# Reshaping a minibinder against S-adenosylmethionine decarboxylase proenzyme

How does a small protein grip a surface that is part exposed backbone, part hydrophobic patch and part charge? This site on S-adenosylmethionine decarboxylase proenzyme from Actinomycetes offers a strand edge beside a helix, and any polar group buried there needs a partner to replace the water it loses.

Target sequence: MAFTLEENGISFAGTHITIDIWDADHLDDEPVVEEALRRAAKDCGATLLDFFLHKFRPQGITAVAVLGESHISIHAWPEIRYAALDVFTCGSCNPYDAIPALQDAFAPGRIQIVEQKRGICCN

Starting binder, 67 residues: GKTLAIRVAGHPVEILATHEREGGSDDPSVPVPRLTVIIVVKAPKLSPAEWREIEDARDALFAAEQQ

Structure prediction before any mutation:
């Protein structure tokens, strides 16, 4: 299957953003984390296929939403009010559309995003 | 790479866009295996429309980087 998207003269298969959020709240709240990832998937136009969440002792959460178009994941460290997220989308989905739901859920004071186009076709 | 410092809803936003050809070459016939954008936002919340402003600025910066 051809999997090319094109932006700014570059052909690629998908867009992957990694998101660091700092000074965040609710990072140890399982229902909040699950709803945030489900809403983020919906907002970026992705189809949710499966969801996994593991809560660590004494605190901390890792969760993964498996999407028809790829995935969203979170690794949360409530003890330092930090989380690392991945949003990888293919097709017409825009991973930046996932961000407002994350801001609503976690209220971070600082966000850093690194975007990489994945599967760049050298033409 | 190129950088851009802007304000969105009064909050500072810094954007860096870069790409490198394989092996760091300047030869346009060598493939470009990596395209990276870094965005830093120090704000409690931005609206979807304000995130669109950031995406538009990213796209403009990236187009300029390819020149």
């Amino acid at each position: 299957m051809a999997f090319t998207l094109e932006e700014n003269g570059i052909s690629f298969a998908g867009t992957h953003i990694t998101i660091d959020i700092w000074d965040a709240d609710h990072l140890d709240d399982e229902p909040v984390v699950e709803e945030a990832l489900r809403r983020a998937a919906k907002d970026c136009g992705a189809t949710l296929l499966d969801f996994f969440l593991h809560k660590f002792r004494p605190q901390g959460i890792t969760a993964v939403a498996v999407l028809g178009e790829s995935h969203i994941s979170i690794h949360a460290w409530p003890e330092i009010r930090y989380a690392a997220l991945d949003v990888f989308t293919c097709g017409s989905c825009n991973p930046y559309d996932a961000i407002p739901a994350l801001q609503d859920a976690f209220a971070p004071g600082r966000i850093q995003i690194v975007e990489q186009k994945r599967g760049i076709c050298c033409n | 790479g190129k950088t851009l410092a802007i304000r969105v809803a009064g909050h500072p936003v810094e954007i860096l866009a870069t790409h490198e050809r394989e092996g760091g070459s300047d030869d346009p016939s060598v493939p470009v295996p990596r395209l990276t954008v870094i965005i830093v936002v120090k704000a409690p919340k931005l609206s979807p429309a304000e995130w669109r402003e950031i995406e538009d600025a990213r796209d403009a910066l990236f187009a300029a980087e390819q020149q």

The binder pairs its third strand with that edge and lays its helix alongside. The structures and outcomes here are all predictions, with no experimental affinity measurements behind them. Each trial edits the incumbent, the best design so far, and only an edit that ranks higher is carried forward.

## Trial 1: P31Y

Binder loop residue P31 rests against target C122. What does a large aromatic ring do here?

Result: The ranking is about the same. Y31 finds no steady partner, which suggests the proline contact contributes little.

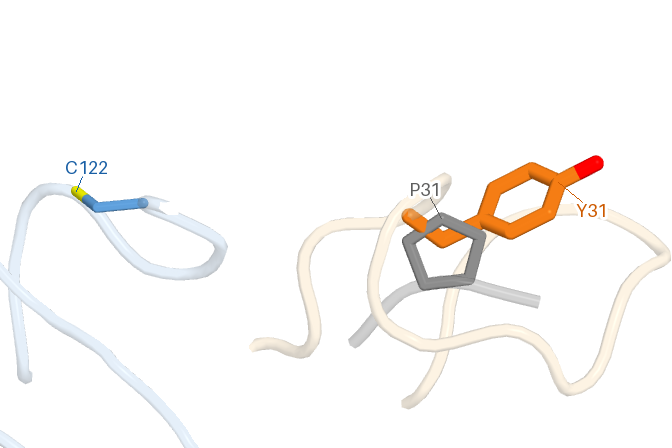
P31Y beside target C122, with the old side chain gray, the new one orange and target residues blue. Dashes in these pictures mark polar contacts in a single prediction; the text goes by what most predictions agree on, which may be fewer bonds.

## Trial 2: L46G

Binder loop residue L46 hydrogen-bonds to target Q103 through its backbone. Does its side chain matter?

Result: Predicted affinity decreases. The glycine variant cannot be placed reliably, so contacts offer no explanation; a floppier loop is one possibility.

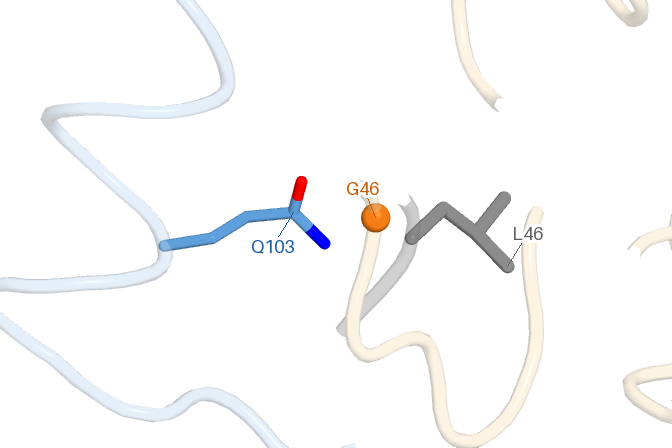
L46G beside target Q103.

## Trial 3: P31Q

What if polar glutamine replaces the binder's P31 against target C122?

Result: Predicted affinity is essentially unchanged. Q31 makes no lasting contact, while binder K45 gains packing against target D104. The proline again appears dispensable.

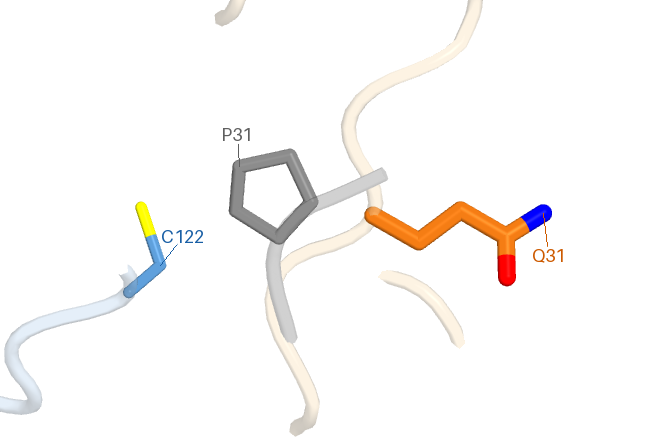
P31Q with target C122.

## Trial 4: K42R

Binder loop residue K42 lies against target R110. How does a broader positive group fare?

Result: The calculation has no clear preference. R42 keeps the packing but brings like charges close, so any benefit may be offset by repulsion.

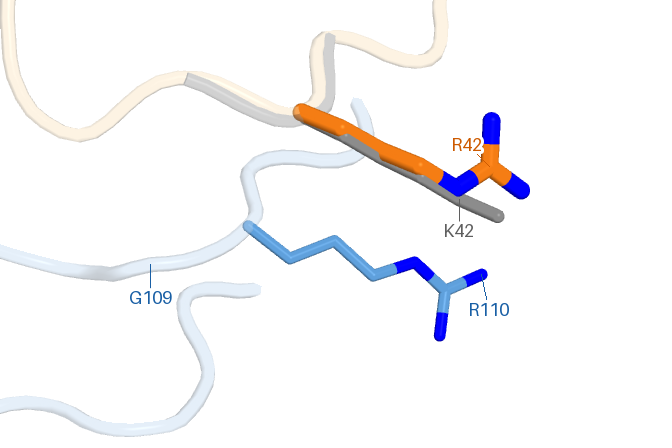
K42R with target G109 and R110.

## Trial 5: R34Q

On the binder's third strand, R34 only grazes target Q116 and I120. Does its charge count?

Result: The design ranks about level. Q34 brushes Q116, and binder F62 loses contact with target N8. This side chain seems peripheral.

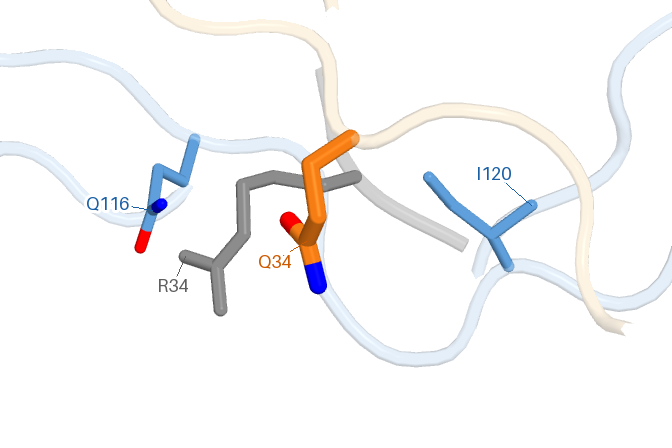
R34Q near target Q116 and I120.

## Trial 6: P33T

Binder P33, on the same strand, hardly reaches target I120. What follows when threonine replaces its ring?

Result: Predicted affinity increases, and P33T enters the incumbent. T33 meets target C122, and binder W51 adds contact with target P100. Threonine suits strands better than proline, which may let this segment settle.

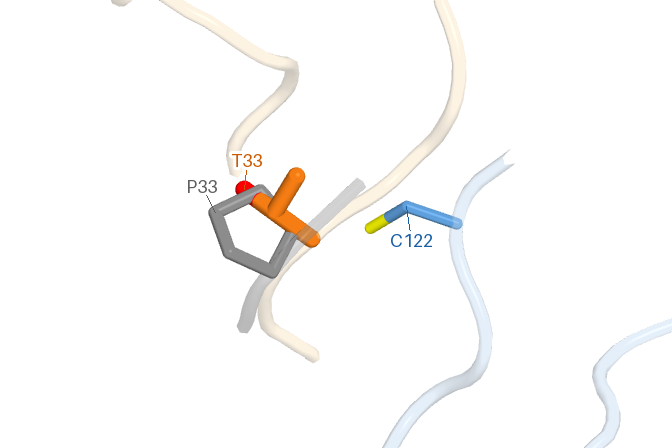
P33T beside target C122.

## Trial 7: W51Y

Binder helix residue W51 nestles among target I99, P100, Q103, I111 and I113, hydrogen-bonding to Q103. How does tyrosine compare?

Result: It ranks lower. Y51 keeps I99 and Q103, including the hydrogen bond, but loses the rest. Although binder R52 gains a salt bridge to target D97, the smaller ring apparently cannot span the target's helix and strand.

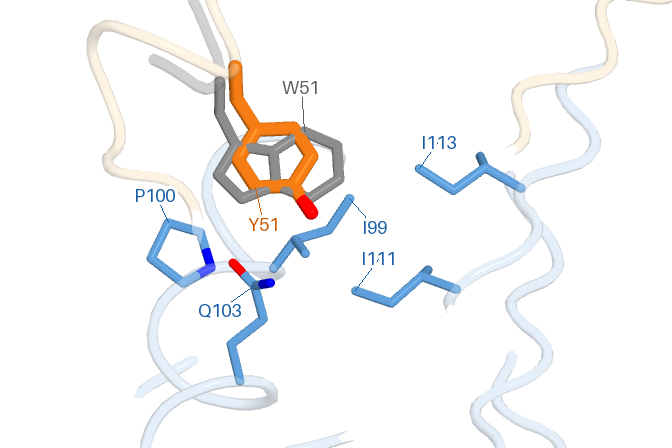
W51Y among target I99, P100, Q103, I111 and I113.

## Trial 8: I39W

Binder strand residue I39 touches target Y96 and pairs backbones with target I113. What does more hydrophobic bulk do?

Result: Predicted affinity decreases sharply. W39 loses both interactions and only skims target Q112 and I113, while binder W51 leaves target I111. The ring probably wedges the strands apart.

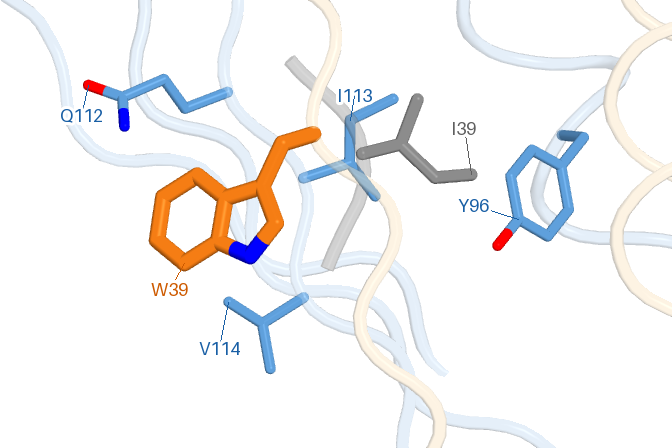
I39W with target Y96, Q112, I113 and V114.

## Trial 9: I39H

How does histidine, a compact polar ring, handle binder I39's contacts with target Y96 and I113?

Result: The calculation disfavors it. H39 preserves the backbone pairing, touches both residues and hydrogen-bonds to Y96, but binder I38 loses target Q112. Burying a polar ring may cost more than the new bond repays.

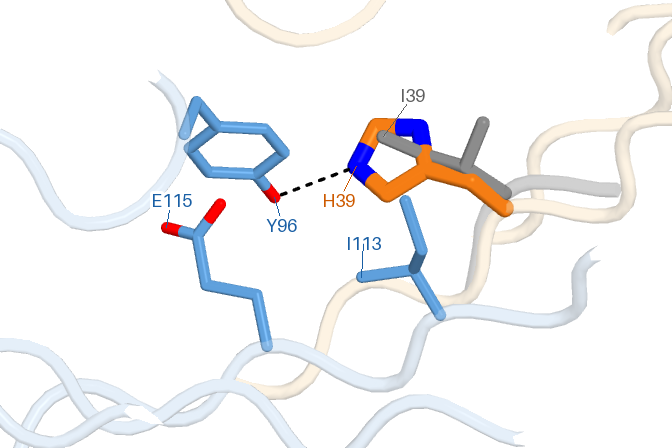
I39H with target Y96, I113 and E115.

## Trial 10: R58M

Binder helix residue R58 leans on target Y96 and forms a salt bridge with target E115, near the target's positive K117. What happens with neutral methionine?

Result: The variant ranks lower. M58 touches Y96 and E115, but packing probably cannot replace the salt bridge. Elsewhere, binder T36 gains a hydrogen bond to target Q116, and binder A43 loses its bond to target G109.

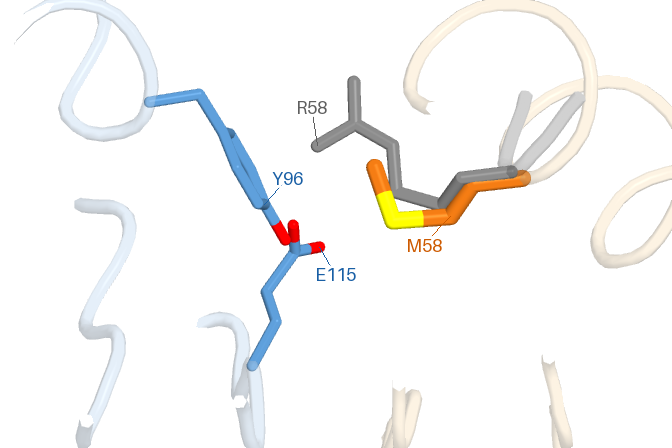
R58M beside target Y96 and E115.

## Trial 11: A43I

Binder loop residue A43 shares a backbone hydrogen bond with target G109. How does a larger, branched side chain fare?

Result: It is strongly disfavored. I43 loses the bond and scarcely meets G109, though binder T36 bonds to target Q116. Branching likely obstructs the loop's close approach.

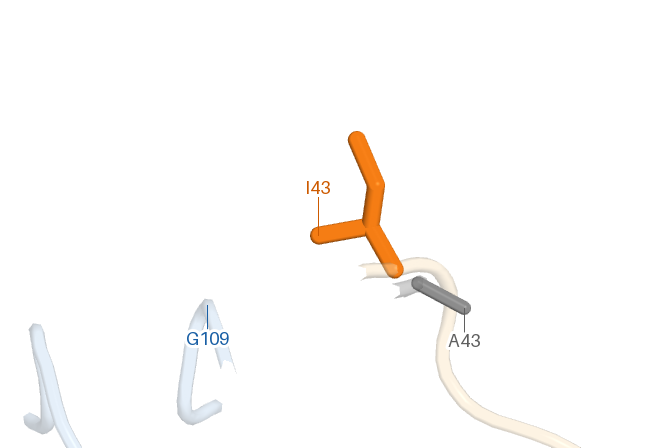
A43I beside target G109.

## Trial 12: W51V

Binder W51 reaches from target I99, P100 and Q103 across to I111 and I113. What does compact valine offer?

Result: Predicted affinity decreases. V51 touches only target Y96, I99 and P100, although binder V41 picks up I111. As with tyrosine, shorter reach seems responsible.

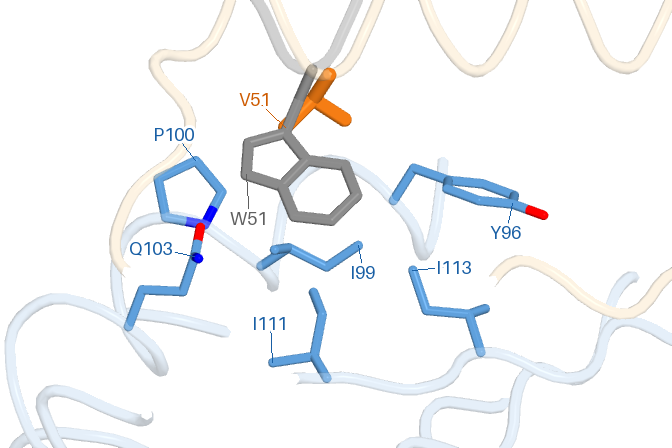
W51V among target Y96, I99, P100, Q103, I111 and I113.

## Trial 13: L46Q

Binder L46 holds target Q103 by a backbone hydrogen bond. What if its side chain can hydrogen-bond too?

Result: The design ranks lower. Q46 bonds to Q103 in place of the backbone link, and binder W51 loses target P100 and I111. Together with glycine, this suggests leucine helps shape the loop.

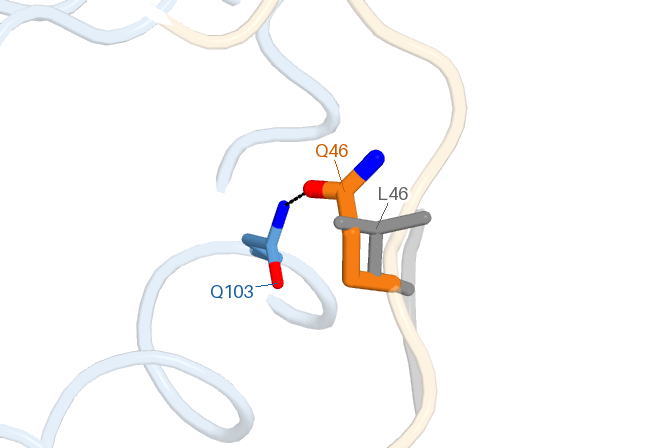
L46Q beside target Q103.

## Trial 14: P44R

Binder loop residue P44 makes only glancing contact with target Q103. What does long, positive arginine change?

Result: The calculation favors it, and P44R joins the incumbent. R44 forms a salt bridge with target D23, bonds to the backbones of target D23 and A107, and lies along target P108 and G109. The binder's backbone at 43 and 44 now bonds to Q103. These gains apparently outweigh nearness to positive target R81 and the lost contacts of binder A43 and P48 with target G109 and P100, respectively.

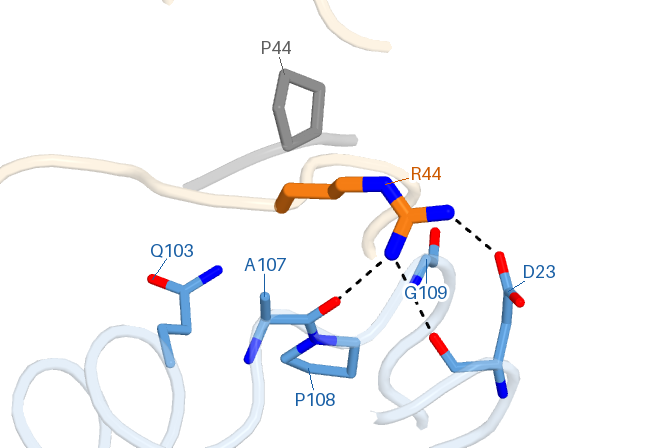
P44R with target D23, Q103, A107, P108 and G109.

## Trial 15: V37L

Binder strand residue V37 pairs backbones with target E115. Does a longer side chain matter?

Result: Predicted affinity decreases. L37 keeps the pairing and adds packing against E115, so contacts do not explain the drop. Leucine's weaker preference for strands might.

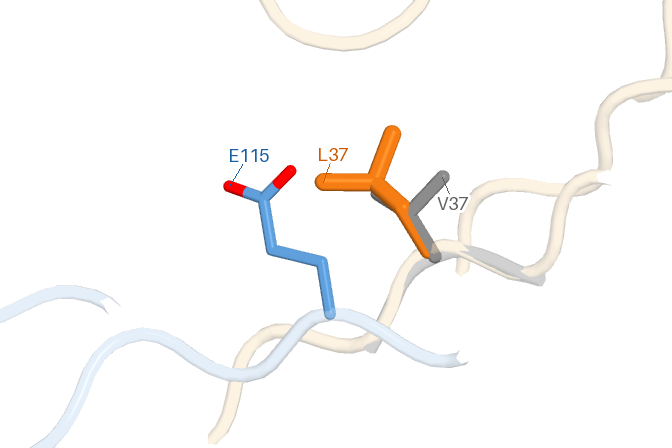
V37L beside target E115.

## Trial 16: V40E

Binder strand residue V40 sits against target Q112. What does a negative charge do here?

Result: The variant ranks higher, and V40E is carried forward. E40 trades Q112 for packing and a salt bridge with target R110. Complementary charge is the likely reason.

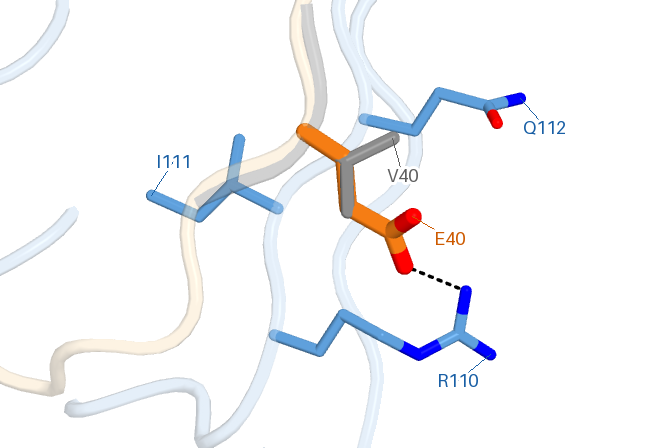
V40E with target R110, I111 and Q112.

## Trial 17: L35Y

Binder strand residue L35 contacts target I10 and I120. How does an aromatic ring compare?

Result: Predicted affinity holds about steady. Y35 keeps I10 and exchanges I120 for target K117, while binder T36 and R58 lose target Q116 and Y96, respectively. The changes may cancel.

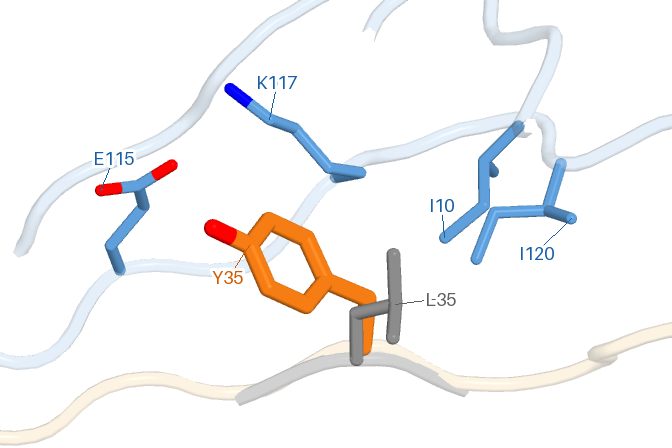
L35Y with target I10, E115, K117 and I120.

## Trial 18: R44I

Binder R44 engages target D23, Q103 and the loop from A107 to G109. What happens with hydrophobic isoleucine?

Result: The design ranks far lower. I44 retains only the backbone bond to Q103. Binder I39 and E40 also lose packing, though binder P48 regains target P100. Arginine's reach and polar contacts probably matter more than the mere absence of proline.

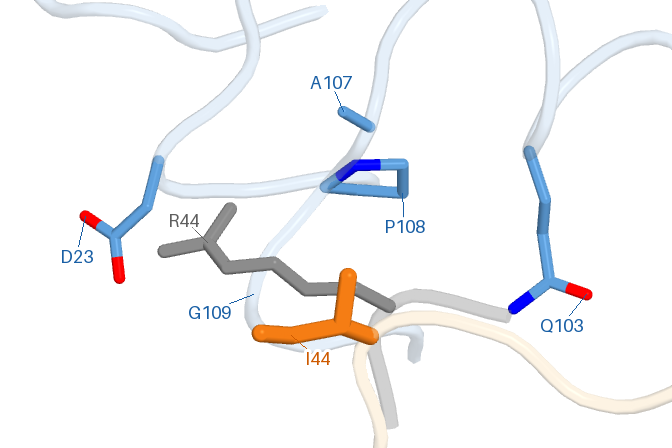
R44I with target D23, Q103, A107, P108 and G109.

## Trial 19: Q66L

Near the end of the binder's helix, Q66 hydrogen-bonds to the backbone of target N8. What does nonpolar leucine do?

Result: Predicted affinity increases, and Q66L enters the incumbent. L66 settles against target N8 and I10. Covering nonpolar surface is plausibly worth more than a hydrogen bond for which water competes.

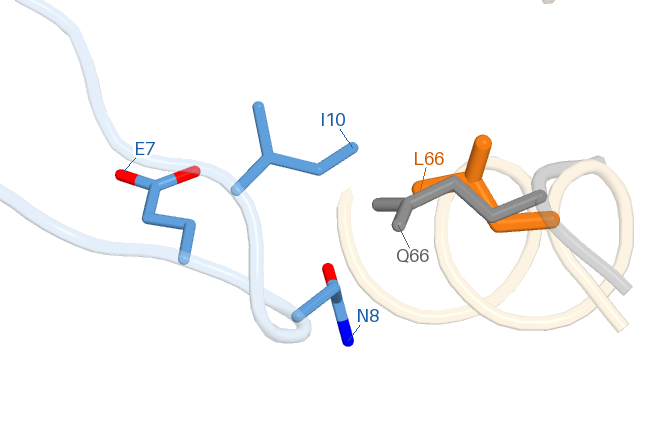
Q66L with target E7, N8 and I10.

## P33T+V40E+P44R+Q66L

The best design overall carries these four edits and ranks far higher than the start.

Final sequence: GKTLAIRVAGHPVEILATHEREGGSDDPSVPVTRLTVIIEVKARKLSPAEWREIEDARDALFAAELQ

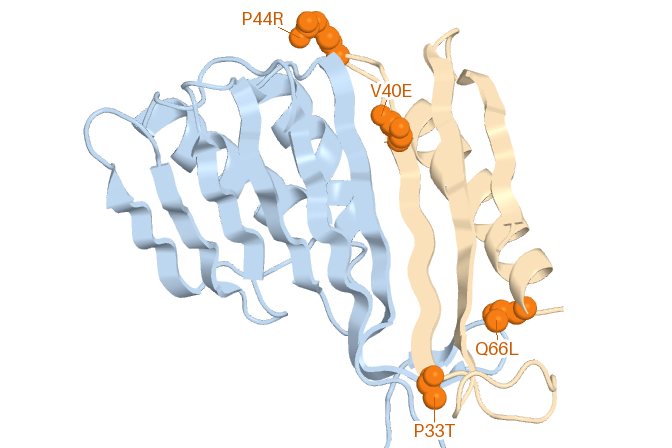
The final complex, with the target pale blue, the binder pale orange and side chains that differ from the start as orange spheres.

What, then, does this target want? The predictions favor a binder strand paired through positions 37, 39 and 41 with target E115, I113 and I111, with beta-branched valine at 37 and isoleucine at 39. Beside it, they favor tryptophan at 51, broad enough to span the target's helix and strand.

Around that core, matched charges are favored: binder E40 with target R110, binder R44 with target D23, and binder R58 with target E115. The binder also does best with small alanine at 43, leucine at 46 and 66, and threonine at 33, although its contact with target C122 does not persist in the final model.

Binder positions 31, 34, 35 and 42 tolerate the edits tried. The predictions disfavor bulk at 39 or 43, a polar ring at 39, leucine at 37, smaller residues at 51, glycine or glutamine at 46, and hydrophobic replacements for the arginines at 44 and 58.